Designing a minibinder against GreA

A binder for the transcription elongation factor GreA faces a problem of mixed chemistry. The site, built from strands, loops and short stretches of helix, presents hydrophobic side chains right beside charged ones. Covering the former is favorable, but covering a charge without giving it a partner costs the water that stabilized it. All structures and effects on binding here come from computed models of the complex, and none is measured.

The target sequence is: MTEKVKLTKTGYQKLQEELRDLIDNQRAEIKVQLAEARAQGDLSENADYDAARTRQAEVEGRIIEIEGILNWCEVIEDSPKNSKKIGLGSIVKIKIIASGEIETYMITGTTEADPIDNKISNICPLGMALIGKKVGDVVDVKTKVPYNVEVIEISINK

The starting binder, 85 residues in three helices, is: SIEEIYEELLRQLEEVLRQFLKRLSLMGVDPEDIEKVRERLEKEKEKIVKRARELKREGELSPPYRRYFMRRFKDAARAEFRALQ

This is the structural model for those sequences.
Amino acid sequence: MTEKVKLTKTGYQKLQEELRDLIDNQRAEIKVQLAEARAQGDLSENADYDAARTRQAEVEGRIIEIEGILNWCEVIEDSPKNSKKIGLGSIVKIKIIASGEIETYMITGTTEADPIDNKISNICPLGMALIGKKVGDVVDVKTKVPYNVEVIEISINK
Amino acid sequence: SIEEIYEELLRQLEEVLRQFLKRLSLMGVDPEDIEKVRERLEKEKEKIVKRARELKREGELSPPYRRYFMRRFKDAARAEFRALQ
């Protein structure tokens, strides 16, 4: 007898959304990517084609994995959104004081940092300034053009 | 329509570029490095727009193509970020 995988409601919904995107969108995108690689015809085409095939295998493997998880999971209540202190893995909503803009970032290790996906490392100026802080703190970020942020919300999204 | 797909691609490319450069700035990347990254990504954007325009003219531009071009551009941006690290 195997214990079921436990997911929060948010985690379950995110996996459903990922599955839908993989099946409905990414499969078609990969077909176009393969066609583009073939249309360019040269040595670069071979590398692009190999990359597309690798991505295809990843997408299909991920679909199977998610379907398995969703079929065998137990959904539990979400954790409270406001953790006590920002740490690695925290999702942090901040307000840039000067502009009033709201930004949301996940604090990660250096290898996982990805500005496209709003992931910042714990060692960049913004990440270092946020580590250890709580909701309501006003934080001074020491870049060449310094700025202040207010911590609005802290959560963990897994 | 093909016109809507093309216009959406242009809008998404500009927004991704703007947000990416802003995030590099907030993370503390040197403004001189940001400008060089911007110049290289503008060239990549131009290549994508040129190809998308050809596909539009041929009646081949589609939502999967828009998503492919967006992934291609985002991956170029990620490569720029990795090069800065």

Helices 1 and 3 make most of the initial contacts. Each mutant is compared with the parent sequence, meaning the best design so far, and all substitutions are in the binder.

We begin with p.Glu3Arg in helix 1 and p.Arg53Glu in helix 2, at positions with no lasting contact with GreA. Affinity is expected to stay about the same, and the parent sequence is retained. The new residues make no steady contact either, and the two reversals cancel in net charge.

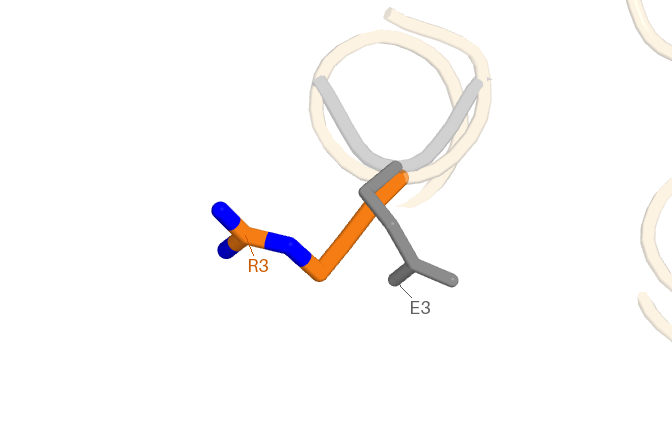
The p.Glu3Arg substitution, with the old side chain gray and the new one orange; target residues, blue in the close-ups, are too distant to appear here. Each close-up shows one of several predicted models, with close polar atoms joined by dashes; some don't hold up in repeat predictions, and the text doesn't count them.

In p.Arg23Lys, the original helix 1 arginine lies against the target's Tyr105 and Pro115 and hydrogen-bonds to Asn118 and the backbone of Pro115 and Ile116. The substitution is expected to enhance affinity and enters the parent sequence. Lysine keeps these interactions except the bond to Ile116, while binder Leu26 gains contact with target Glu103. Perhaps the smaller charged group lets the helix settle more closely.

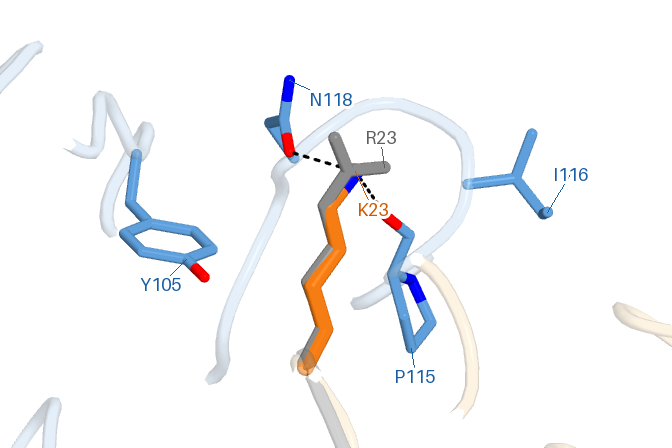
The p.Arg23Lys substitution with target Tyr105, Pro115, Ile116 and Asn118.

The substitution p.Val16Met alters a helix 1 residue that only grazes target Ile116. No real change in affinity is predicted, and valine stays. Methionine is just as marginal a contact, so its extra length apparently finds little to cover.

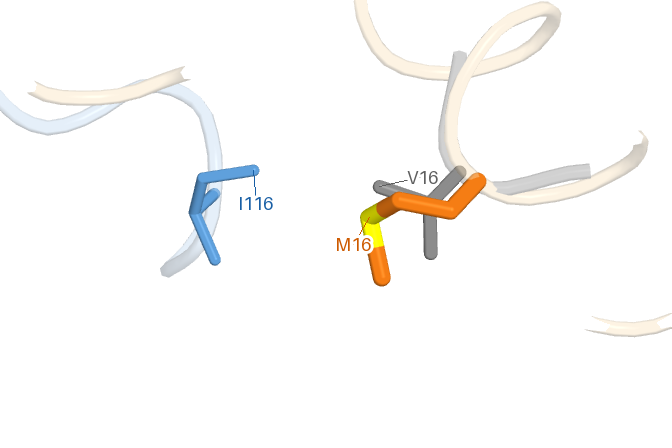
The p.Val16Met substitution near target Ile116.

Next, p.Lys22Leu is combined with p.Lys74Met. Lys22, in helix 1, forms salt bridges with target Glu101 and Glu103, and Lys74, in helix 3, rests on target Ile116. This mutant is expected to be a weaker binder and is set aside. Met74 still meets Ile116, but Leu22 scarcely reaches the glutamates, and binder Leu26 loses Glu103. The missing salt bridges are the likelier cause, although the pair cannot be separated.

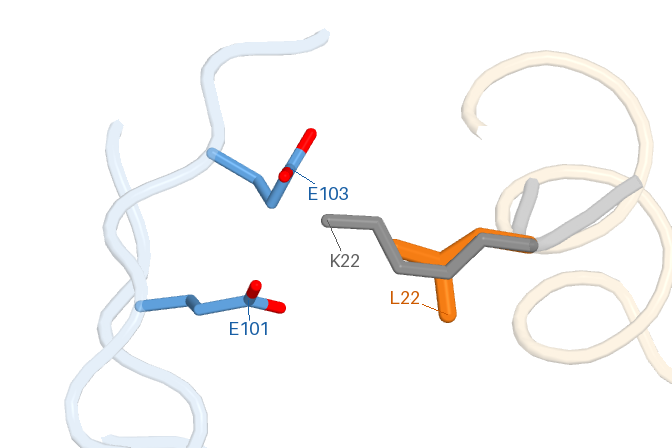
The p.Lys22Leu substitution with target Glu101 and Glu103.

Another mutant pairs p.Lys22His with p.Arg78Pro. Lys22 bridges the same glutamates, while Arg78, in helix 3, lies against target Asp114 and Ile116 and forms salt bridges with Asp114 and Asp117. The pair is expected to reduce affinity greatly and is dropped. The models give no reliable placement of the binder, so new contacts cannot be read. Histidine is mostly neutral, and proline both removes a charge and disrupts helices, so either could contribute.

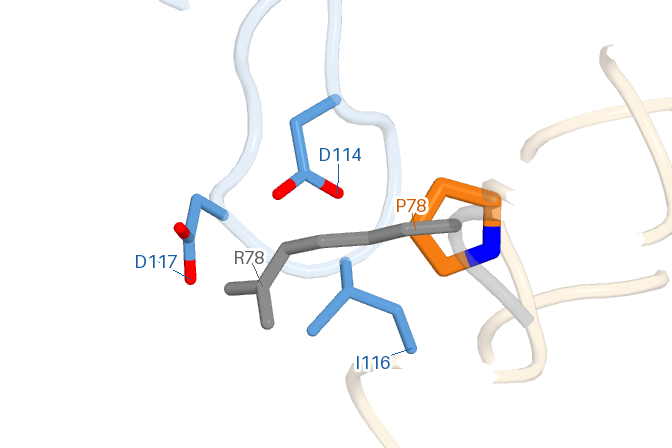
The p.Arg78Pro substitution with target Asp114, Ile116 and Asp117.

Now consider p.Met27Ile with p.Lys45Gln. Met27, at the end of helix 1, touches target Pro115, Ile120 and Cys124, whereas Lys45, in helix 2, has no steady partner on GreA. A stronger binder is expected, and both substitutions are carried forward. Ile27 gives up Pro115 but keeps Ile120 and Cys124, and binder Asp30 gains packing against target Lys144. A compact, less flexible hydrophobic side chain may suit this patch, though Gln45, still away from the target, could contribute indirectly.

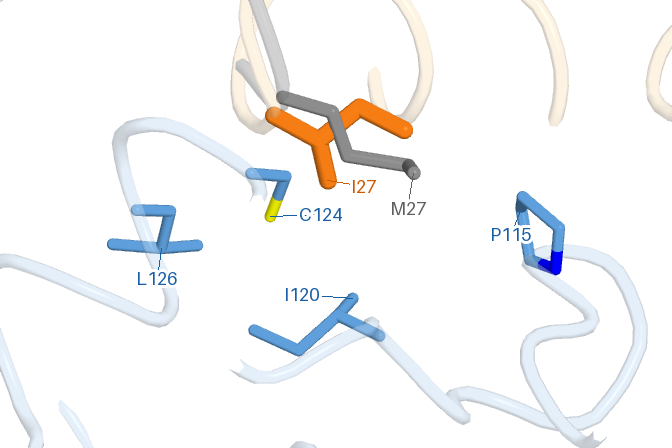
The p.Met27Ile substitution with target Pro115, Ile120, Cys124 and Leu126.

The substitutions p.Leu26Val and p.Arg78Tyr come together. Leu26, in helix 1, sits against target Ile96, Glu103 and Tyr147, with its backbone hydrogen-bonded to Tyr147, and Arg78 pairs with the two target aspartates. The mutant is expected to be a far weaker binder and is not kept. Its position on GreA is uncertain. Valine may be too short to reach leucine's partners, and tyrosine cannot form salt bridges, but their shares are unknown.

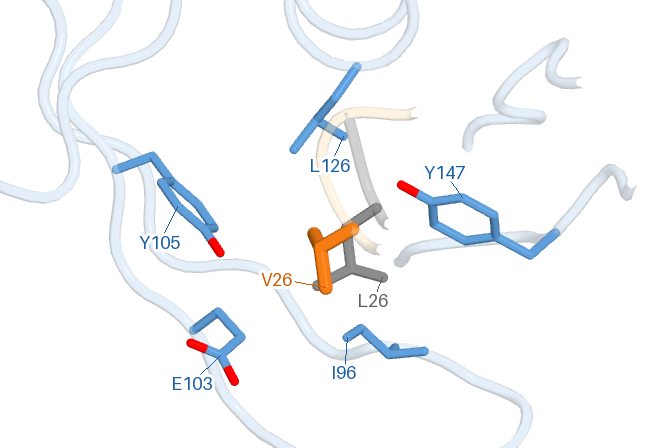
The p.Leu26Val substitution with target Ile96, Glu103, Tyr105, Leu126 and Tyr147.

In the mutant carrying p.Ser25Asp and p.Arg67Asn, the helix 1 serine only brushes target Thr143, and the helix 3 arginine contacts target Asn25 and Glu29. Affinity is expected to be essentially unchanged, so the parent sequence stands. Asp25 remains peripheral, Asn67 keeps only Glu29, and binder Asp30 loses its packing with target Lys144. These contacts seem to count for little.

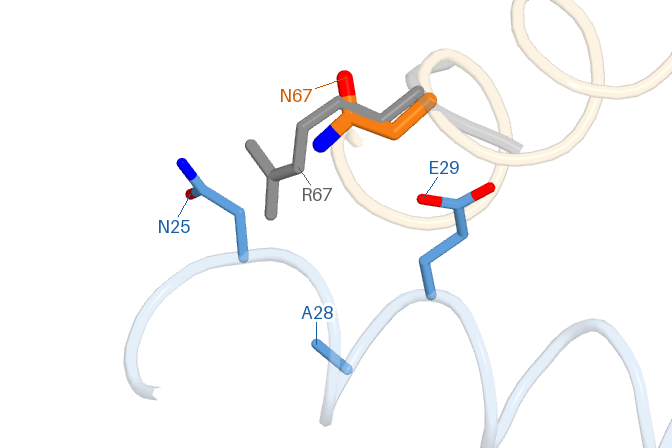
The p.Arg67Asn substitution with target Asn25, Ala28 and Glu29.

Both p.Glu7Arg, in helix 1, and p.Ile34Val, in helix 2, replace residues without a persistent target contact. Together they are expected to enhance affinity, and both join the parent sequence. Neither new residue engages GreA steadily, so the contacts do not explain the gain. An effect on overall charge or helix packing is possible.

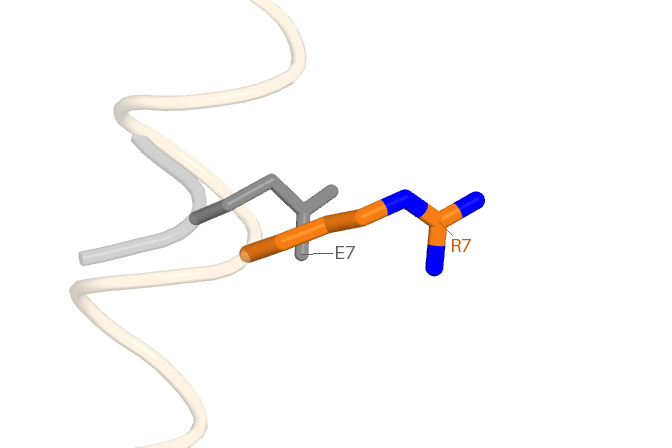
The p.Glu7Arg substitution, with no target residue near enough to be drawn.

The single substitution p.Arg78Met replaces the arginine that lies along target Ile116 and pairs with Asp114 and Asp117. It is expected to reduce affinity sharply, and arginine is retained. Methionine touches Asp114, Pro115 and Ile116, but both salt bridges vanish, and binder Ala77 loses Ile116. With no second substitution involved, we can infer that a long side chain is insufficient here and that the acidic loop probably needs the positive charge.

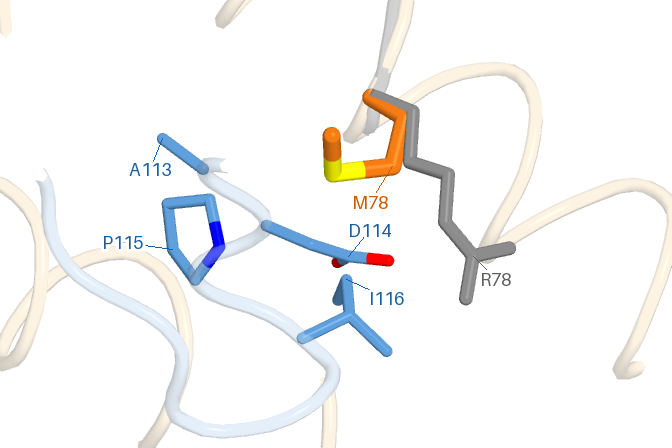
The p.Arg78Met substitution with target Ala113, Asp114, Pro115 and Ile116, the old binder overlaid on the new pose.

With p.Val16Tyr and p.Ser25Asn, two helix 1 residues change that make only glancing contact, with target Ile116 and Thr143 respectively. A much weaker binder is expected, and the mutant is discarded. No dependable binding arrangement emerges, and the old contacts offer little explanation. Since methionine at 16 and aspartate at 25 are tolerated, crowding by the rigid tyrosine ring is a reasonable but unproven guess.

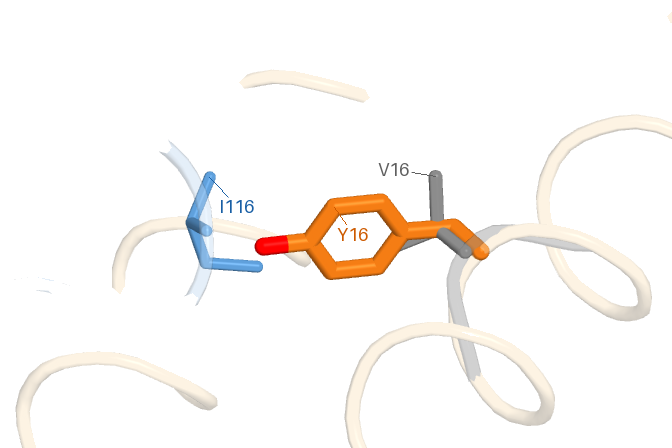
The p.Val16Tyr substitution near target Ile116, the mutant overlaid on the earlier design's pose.

Next come p.Pro31Val and p.Arg78Trp. Pro31, at the start of helix 2, leans on target Lys144, and Arg78 holds its salt bridges to Asp114 and Asp117. This combination is expected to reduce affinity severely and is left behind. The models cannot place the mutant with confidence. Tryptophan, like the other replacements at 78, lacks the charge, which could suffice to explain the loss and leaves the role of Pro31 open.

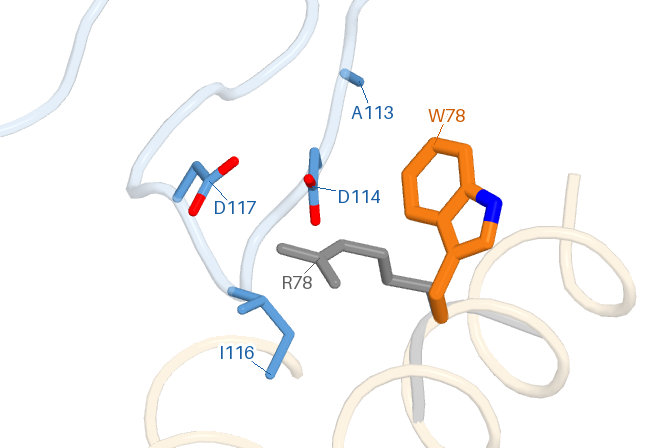
The p.Arg78Trp substitution with target Ala113, Asp114, Ile116 and Asp117, the mutant overlaid on the earlier design's pose.

In the loop after helix 1, p.Gly28Asn accompanies p.Asp30Ser. Gly28 lightly touches target Pro125 and Thr143, and Asp30 now only skims Lys144. The mutant is expected to bind far more weakly, and the original loop stays. Asn28 makes fuller contact with Pro125 and Thr143 and hydrogen-bonds to the Lys144 backbone, while Ser30 remains marginal. However, binder Leu26 loses target Glu103, and binder Ile27 loses target Ile120. The altered loop may shift the helix end, so that local gains cost more valuable contacts.

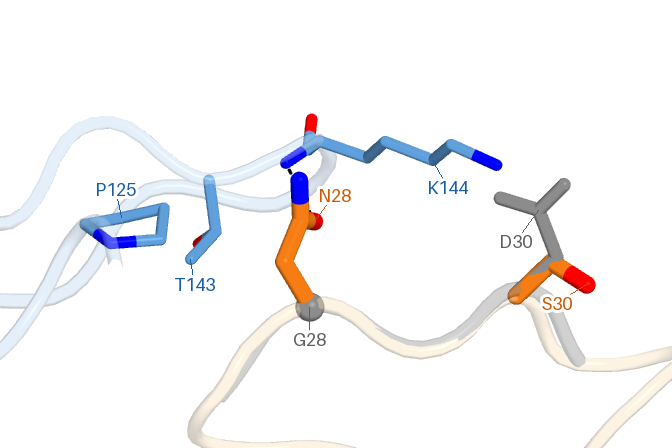
The p.Gly28Asn and p.Asp30Ser substitutions with target Pro125, Thr143 and Lys144, the old binder overlaid on the new pose.

The substitution p.Phe81His changes a helix 3 ring that covers target Ala113 and Pro115. Little difference in affinity is expected, and phenylalanine remains. Histidine covers the same residues, and binder Arg51 gains contact with target Glu36. A flat ring seems adequate here even when it is more polar.

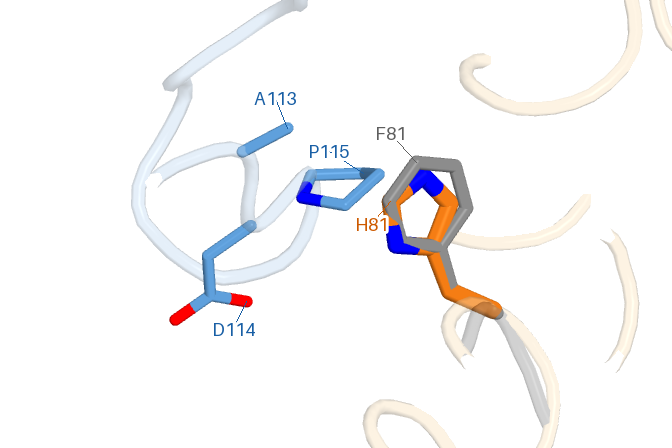
The p.Phe81His substitution with target Ala113, Asp114 and Pro115, the old binder overlaid on the new pose.

In p.Ile27Gln, the outgoing isoleucine nestles against target Ile120 and Cys124 and, in the current parent sequence, shares a backbone hydrogen bond with target Leu126. This change alone is expected to yield a much weaker binder, so it is not adopted. Glutamine still reaches Ile120 and Cys124, but the backbone bond is gone. Burying a polar amide against nonpolar side chains is probably costly, even though the neighbors are the same.

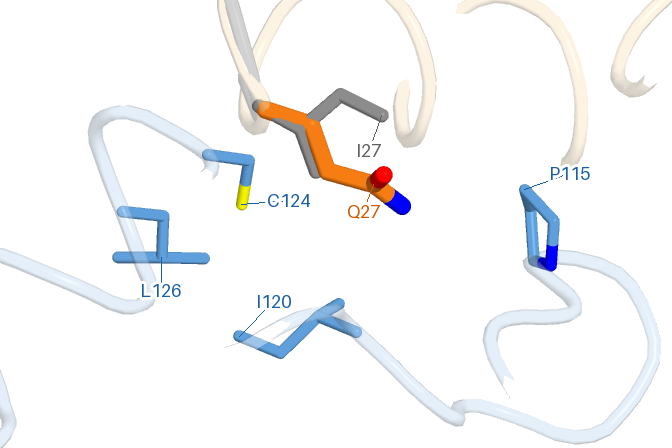
The p.Ile27Gln substitution with target Pro115, Ile120, Cys124 and Leu126, the old binder overlaid on the new pose.

Another helix 1 mutant combines p.Lys22Glu, at the lysine bridging target Glu101 and Glu103, with p.Leu24Gln, at a leucine that hardly meets target Pro115. A large reduction in affinity is expected, and neither substitution is kept. Glu22 puts a negative charge beside both glutamates, while Gln24 stays at the fringe. Repulsion replacing attraction is the natural reading, though losing the leucine might also unsettle the binder's fold.

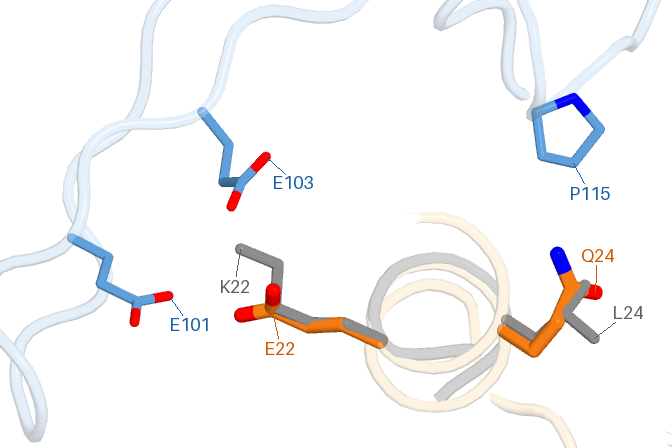
The p.Lys22Glu and p.Leu24Gln substitutions with target Glu101, Glu103 and Pro115.

Take p.Ile27Phe with p.Lys74Gln. Ile27 contacts target Ile120 and Cys124 and bonds to the Leu126 backbone, and Lys74 lies against target Ile116. The pair is expected to reduce affinity greatly, leaving the parent sequence unchanged. Gln74 keeps Ile116, but Phe27 meets Tyr105, Pro115 and Ile120, abandoning Cys124 and the backbone bond, and binder Leu26 loses target Glu103. The ring may be too bulky for isoleucine's place, although the lost charge at 74 could also matter.

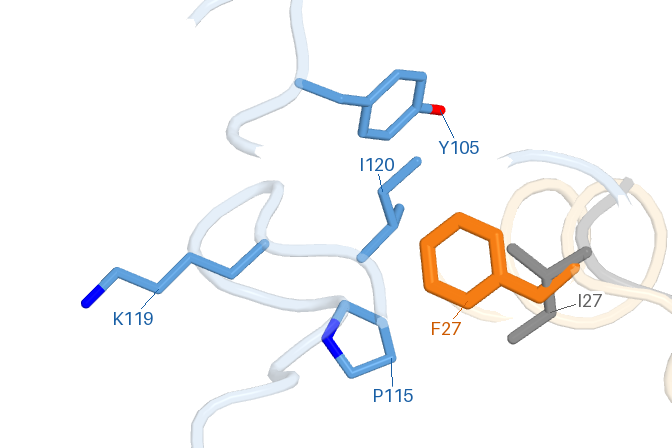
The p.Ile27Phe substitution with target Tyr105, Pro115, Lys119 and Ile120.

The best design overall carries p.Glu7Arg, p.Arg23Lys, p.Met27Ile, p.Ile34Val and p.Lys45Gln. It is expected to be a far stronger binder than the starting design, and its interface is modelled with confidence.

Its sequence is: SIEEIYRELLRQLEEVLRQFLKKLSLIGVDPEDVEKVRERLEKEQEKIVKRARELKREGELSPPYRRYFMRRFKDAARAEFRALQ

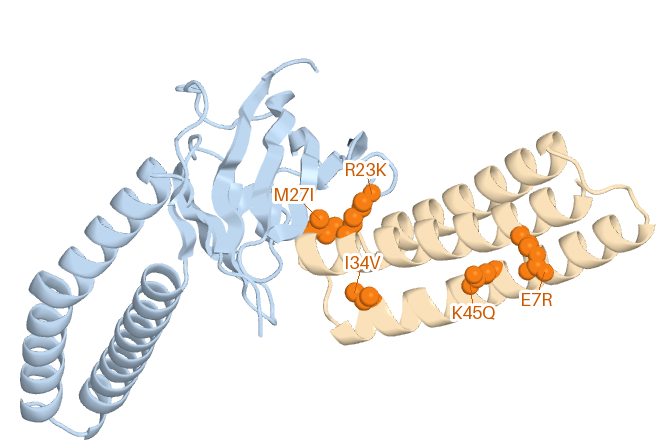
The whole final complex, with the target pale blue, the binder pale orange and side chains that differ from the start as orange spheres.

The predictions favor a binder with two positive anchors and close hydrophobic packing between them. Binder Lys22 pairs with target Glu101 and Glu103, and binder Arg78, the more directly tested anchor, with target Asp114 and Asp117. At binder position 23, lysine is preferred to arginine beside target Tyr105, Pro115 and Asn118. Position 27 favors a compact hydrophobic residue, such as isoleucine, against target Ile120 and Cys124, next to binder Leu26 on target Ile96 and Tyr147. Binder Phe20, Lys74, Ala77 and a ring at 81 cover the target loop from Ala113 to Ile116.

The models argue against removing either anchor's charge and against a polar residue at 27. On the less certain evidence of paired substitutions, they also disfavor large rings at 16 or 27, a shorter side chain at 26, and changes to the loop at 28 and 30.